Biochemist: The target is a DUF2171 domain-containing protein from a Deltaproteobacteria bacterium, possibly just one domain of it.

Target sequence: MDNQDRPAPPAASAPADQFYRGRIVRLSSGRQSGVVQSYSTGREIPFAFAHVVVLGDKRRFDDLHIATEVAYDVSWTSSGLRISVMKILN

Our starting design, an 87-residue minibinder: QNFYDLRNFEPIPGPANGAVAVIREAFDKYPDIEDVLEEIGKKLGAAIIPPIRYSDGSVALQVHLTDDLVLVFDVKTRQARWYRRKQ

Computed backbone of the complex, before any changes:
Amino acid sequence: MDNQDRPAPPAASAPADQFYRGRIVRLSSGRQSGVVQSYSTGREIPFAFAHVVVLGDKRRFDDLHIATEVAYDVSWTSSGLRISVMKILN
Amino acid sequence: QNFYDLRNFEPIPGPANGAVAVIREAFDKYPDIEDVLEEIGKKLGAAIIPPIRYSDGSVALQVHLTDDLVLVFDVKTRQARWYRRKQ
């Protein structure tokens, strides 16, 4: 069944279990930024926390630590690949 | 939310500009979305918002070729819907 009559894509309420998985490998509390390493590609993908849509119960930058596992999604920007959606898993 | 809604856009017939072919070829070449996004973004000079993931498991890419021209590519069907910003 094609989706020609689908309305505009829904707001980002996607199930986090369909996201990619990775872990936090760097954090800067002063800049509230960090880097996620992808489990599937090994890529180190940066984020600025203010620009990330955070899902789930843990939603604060202070909930992140080195090795924290995240479900994430990405966008492509003028500055390259960025984490843009995140759910903190532990 | 950081996701765009397309309220200010209207559907249009797809332009013959080769963008859909680039997207299809990127998915044929790379297994991982991160590599696909880089290929598409670089080749088309486009911004790509986070993949749109529906509850039925389907996935779409919203690719902004310009501020006024957007396509939404369904990954499973490999079909695109095109939109232009309303005047």

Where is the site?

Structural biologist: Mainly on the target's strands, around Y20, R43 and Y72 to W76, with nearby loops and R6 near the N-terminus. All structures, and all verdicts on binding, are computed rather than measured.

Biochemist: Is the I33→P, P51→L mutant predicted to bind worse?

Structural biologist: No, about equally. Proline in helix 2 still touches target Y20, while leucine in strand 2 only grazes target D73, where P51 rested. The backbone hydrogen bond to target W76 passes from binder I48 to I49. Neither edit is kept.

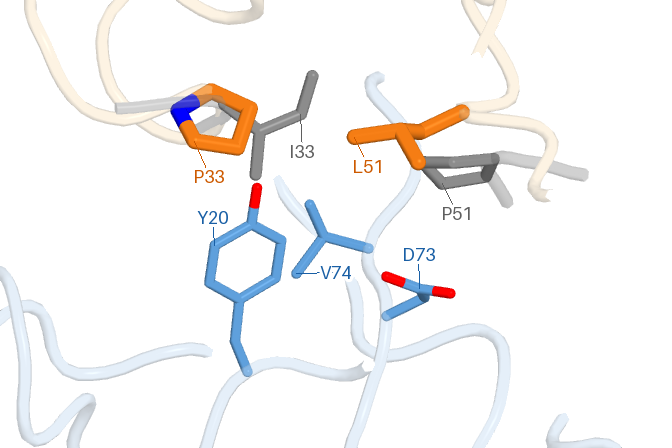
I33→P and P51→L near target Y20, D73 and V74, with old side chains gray, new ones orange and target residues blue. Only one of the repeated predictions is pictured each time, with dashes for its possible hydrogen bonds; only those that persist from model to model count as bonds in the text.

Biochemist: Is I48→V a predicted gain, a loss, or neutral?

Structural biologist: A large loss, with no reliable pose. I48, in strand 2, lies against target W76 and pairs with its backbone. Valine could pair likewise, so the contacts leave this unexplained.

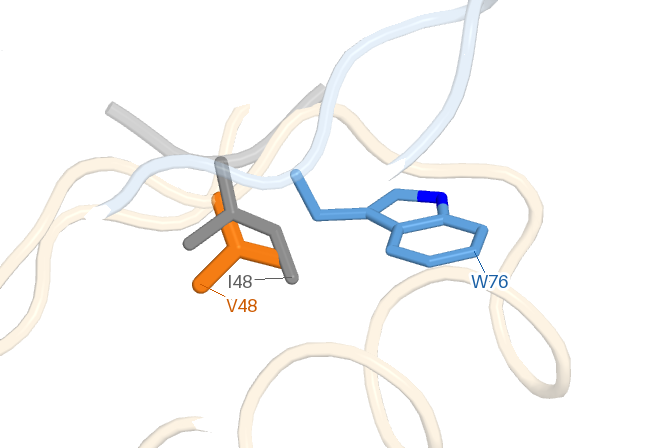
I48→V beside target W76.

Biochemist: How would you classify the expected effect of D32→F with A46→P?

Structural biologist: Strongly affinity-enhancing. Both sit in loops. D32 touches only target T41, whereas phenylalanine also covers Y20 and S40, and binder I33 gains a backbone hydrogen bond to target Y20. Position 46 skims target W76 either way. The added ring contact plausibly helps, though the edits aren't separated. This becomes the parent sequence.

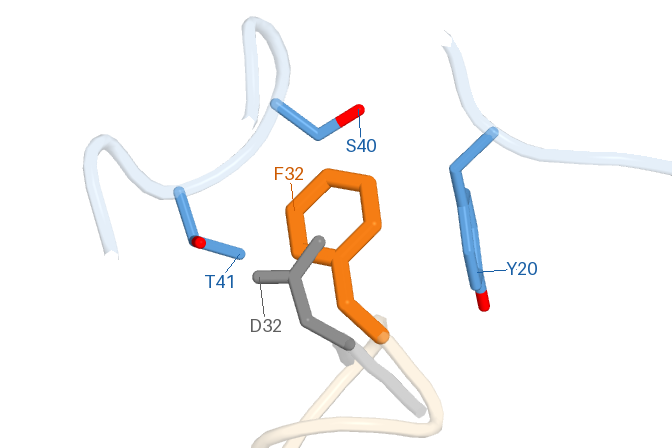
D32→F beside target Y20, S40 and T41.

Biochemist: True or false: I33→D with D35→Y is predicted to match the parent sequence.

Structural biologist: False; it is far worse, without a dependable pose. In helix 2, a charge replaces the hydrophobic side chain against target Y20, and D35's salt bridge to target R43 is sacrificed. Either could be responsible.

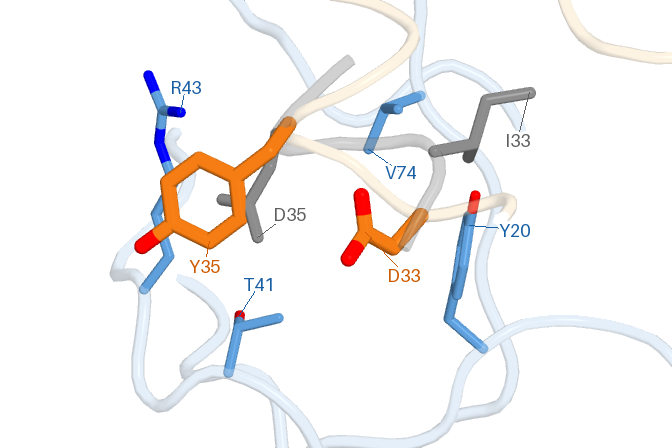
I33→D and D35→Y near target Y20 and R43.

Biochemist: Should E38→L with R81→K weaken binding?

Structural biologist: Yes, greatly; the prediction finds no convincing pose. Leucine cannot replace helix residue E38's salt bridge to target R43. In strand 5, lysine keeps the charge but may not reproduce R81's contacts with target Q4 and D5.

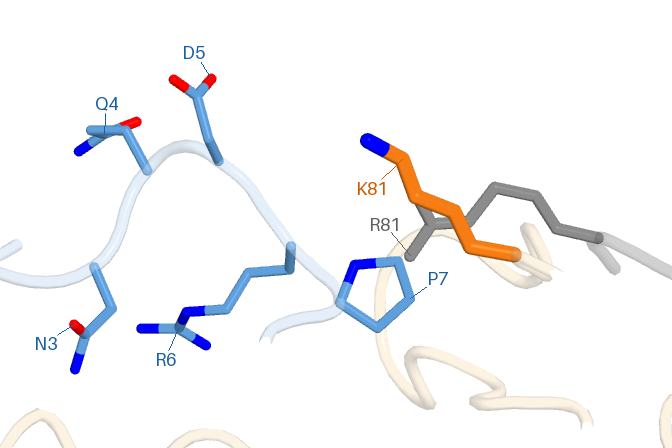
R81→K near target Q4 and D5.

Biochemist: What label does R7→K with F32→D get: gain, loss or neutral?

Structural biologist: A large predicted loss, with uncertain docking. Loop residue R7 has no consistent target contact, so I suspect removing the ring from target Y20, S40 and T41, without excluding R7→K.

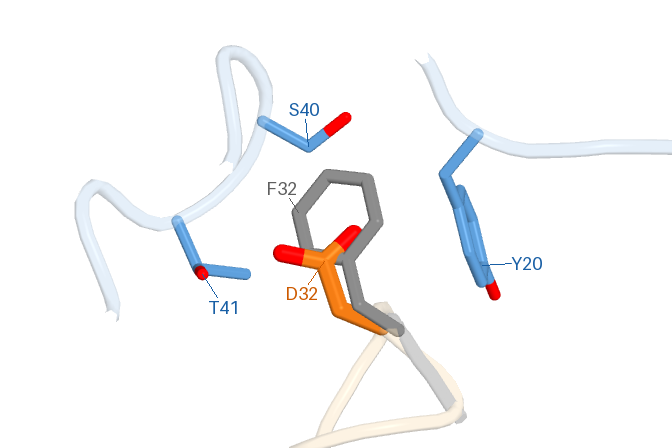
F32→D overlaid on the parent's pose, beside target Y20, S40 and T41.

Biochemist: Does N2→P with I48→A enhance predicted affinity, reduce it, or neither?

Structural biologist: It enhances it. Loop position 2 makes no lasting contact either way. In this parent, I48 only brushes target W76, T77 and S78; alanine brushes just W76. Binder E34 gains packing against target Y72, but the cause of the improvement is unclear. Both edits join the parent sequence.

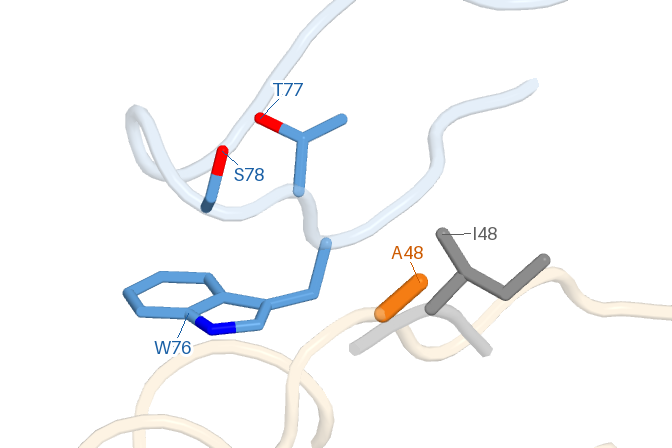
I48→A near target W76, T77 and S78.

Biochemist: Suppose I claim S58→T leaves predicted binding unchanged.

Structural biologist: False; it is much worse, and no trustworthy pose emerges. S58, in strand 3, hydrogen-bonds to target R6. Threonine keeps the hydroxyl, but its extra methyl may crowd or misorient it.

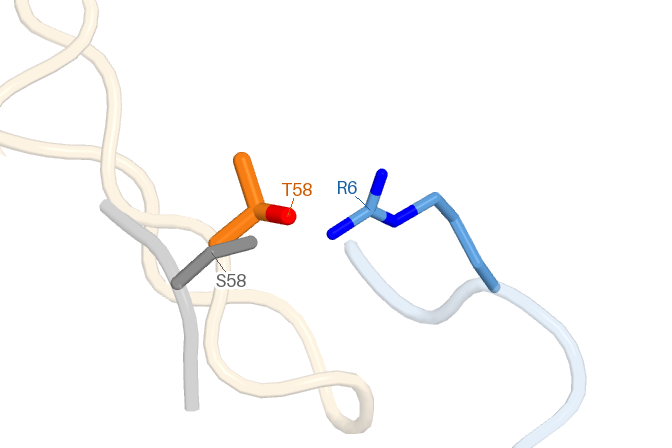
S58→T overlaid on the parent's pose, beside target R6.

Biochemist: Is I33→P with E34→S expected to bind worse?

Structural biologist: Yes, far worse, with no settled pose. E34, in helix 2, hydrogen-bonds to target S38, T41 and Y72 and lies against R43, I45 and L81. Serine is probably too short for that. Proline, though tolerated earlier, could now disturb position 33's backbone bond to target Y20.

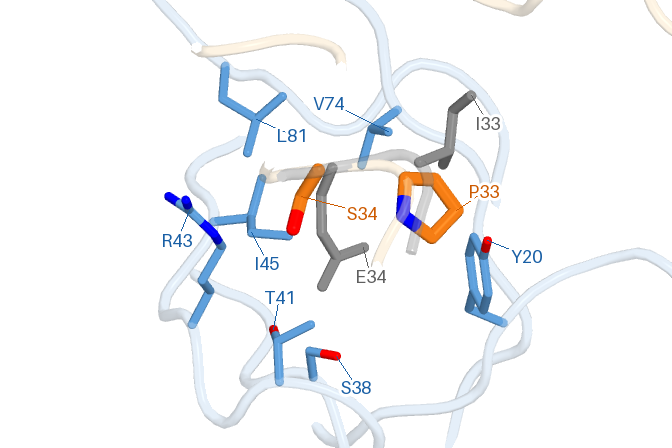
I33→P and E34→S overlaid on the parent's pose, near target Y20, S38, T41 and R43.

Biochemist: Gain, loss or neutral for F3→V with P46→N?

Structural biologist: A large computed loss. Loop position 3 has no stable contact before or after, and position 46 gives up its faint touch on target W76. The pose shifts, and binder E34 stops packing against target Y72. Perhaps these loops help position the interface indirectly.

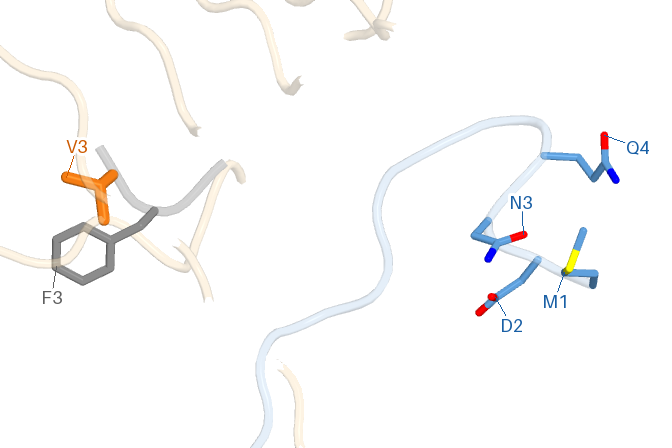
F3→V near target M1 to Q4.

Biochemist: Which affinity class is predicted for I33→Y with P46→V?

Structural biologist: Strongly affinity-reducing. Tyrosine touches target V74 as well as Y20, and valine hydrogen-bonds through its backbone to target W76. But the backbone bond to Y20 disappears, as does binder E34's packing on target I45 and Y72. The new contacts seem to cost more useful ones.

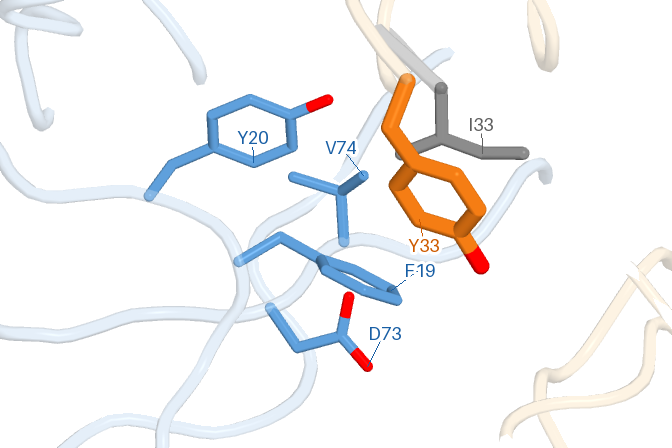
I33→Y beside target Y20 and V74.

Biochemist: F3→Y with F32→D should bind about like the parent sequence. True or false?

Structural biologist: False; it is predicted to bind worse. Position 3 still has no regular partner. Aspartate retains only target T41, and binder I33 loses its backbone bond to target Y20, reversing what came with the phenylalanine.

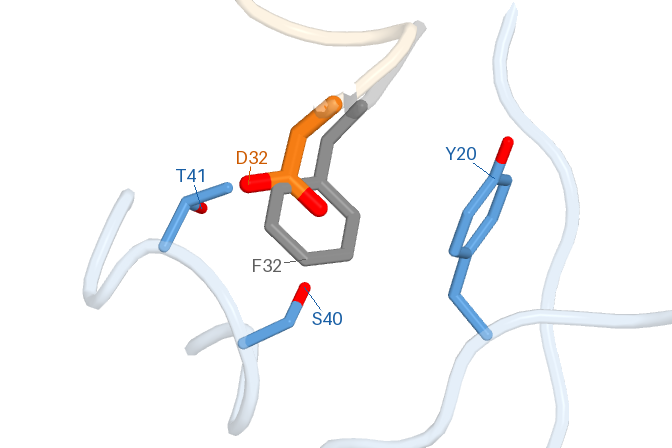
F32→D beside target Y20, S40 and T41.

Biochemist: Will G41→T lower predicted binding?

Structural biologist: Yes, sharply, leaving the pose undetermined. This helix 2 glycine just reaches target W76. A branched side chain may not fit there, or may strain the helix.

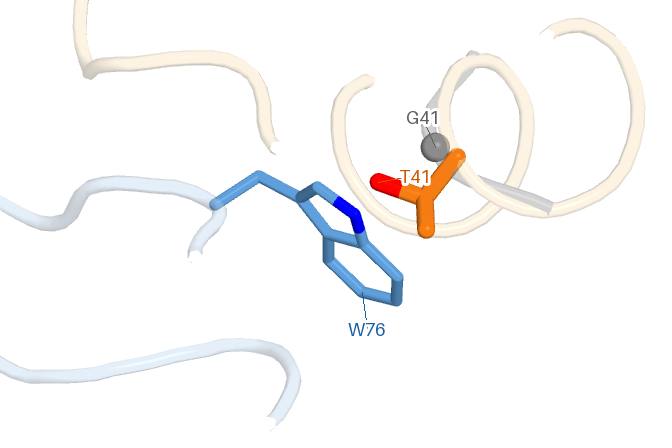
G41→T overlaid on the parent's pose, beside target W76.

Biochemist: How would you label F3→L with E34→I?

Structural biologist: A large predicted loss, with no credible pose. F3 has no steady contact to lose, though it may matter indirectly. Isoleucine offers packing but none of E34's hydrogen bonds to target S38, T41 and Y72.

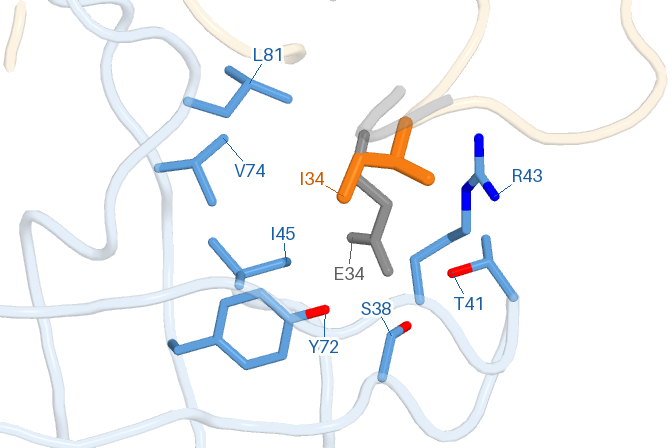
E34→I among target S38, T41, R43 and Y72.

Biochemist: And F3→T with E34→Y: enhancing, reducing or neutral?

Structural biologist: Strongly affinity-reducing in the prediction, again without a firm pose. Tyrosine can hydrogen-bond, but its bulky ring is unlikely to mimic a carboxylate beside target R43. Each E34 replacement came with another edit, so its share remains an inference.

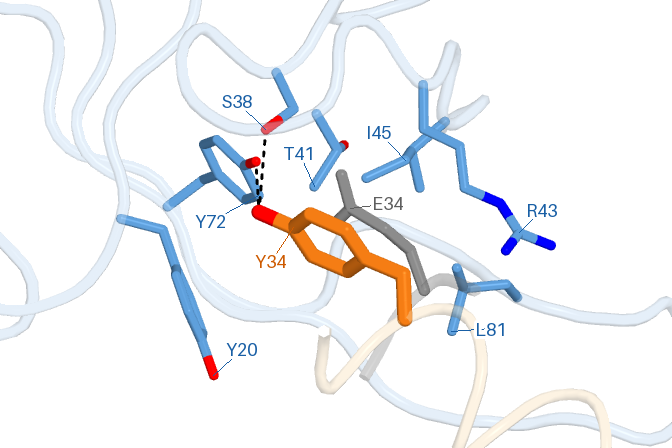
E34→Y among target S38, T41, R43 and Y72.

Biochemist: True or false: P50→N makes no difference to predicted binding.

Structural biologist: False; it binds better in the model. Proline in strand 2 hardly reaches target S75, whereas asparagine hydrogen-bonds to it, and binder Y54 gains a backbone bond to target Q18. These apparently outweigh the contacts binder I49 and P51 lose with S75. The edit enters the parent sequence.

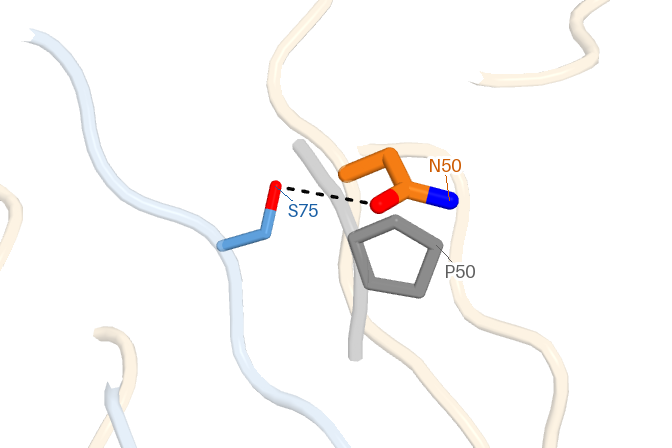
P50→N beside target S75.

Biochemist: Is F3→Y alone expected to bind worse?

Structural biologist: No, about equally, and it isn't kept. Tyrosine adds a glancing contact with target A8 and P9, and binder P2 meets target A11. That suggests F32→D drove the earlier loss when the two were paired.

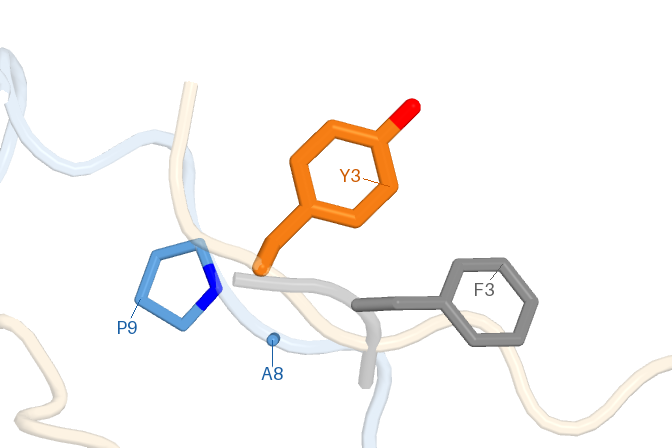
F3→Y near target A8 and P9.

Biochemist: Which design is best overall?

Structural biologist: The one carrying N2→P, D32→F, A46→P, I48→A and P50→N. It is predicted to bind far better than the start, with a confidently modelled interface.

Final sequence: QPFYDLRNFEPIPGPANGAVAVIREAFDKYPFIEDVLEEIGKKLGPAAINPIRYSDGSVALQVHLTDDLVLVFDVKTRQARWYRRKQ

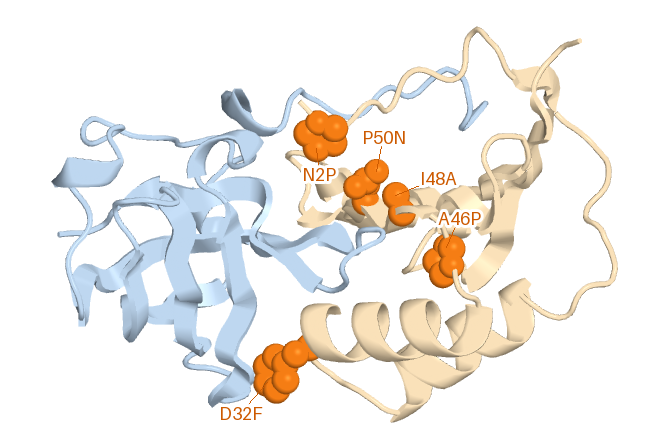
The final complex, with the target pale blue, the binder pale orange and side chains changed from the start as orange spheres.

Biochemist: So what does this target want from a binder?

Structural biologist: The predictions favor phenylalanine at binder position 32, over target S40 and T41, and isoleucine at 33, against target Y20. Glutamate at 34 supplies hydrogen bonds to target S38, T41 and Y72, while acidic residues at 35 and 38 pair with target R43.

Along strand 2, they favor asparagine at 50 for target S75. Binder I49 pairs with target W76's backbone and R53 bridges to target D73, though neither was edited. Target R6 is met by binder D56 and a small hydroxyl side chain, serine, at 58.

They argue against aspartate at 32, threonine at 41 or 58, and valine at 48, despite alanine's place there in the best design. Less certainly, since those edits came in pairs, they discourage replacing the acids of helix 2, proline 46 or the aromatic ring at 3.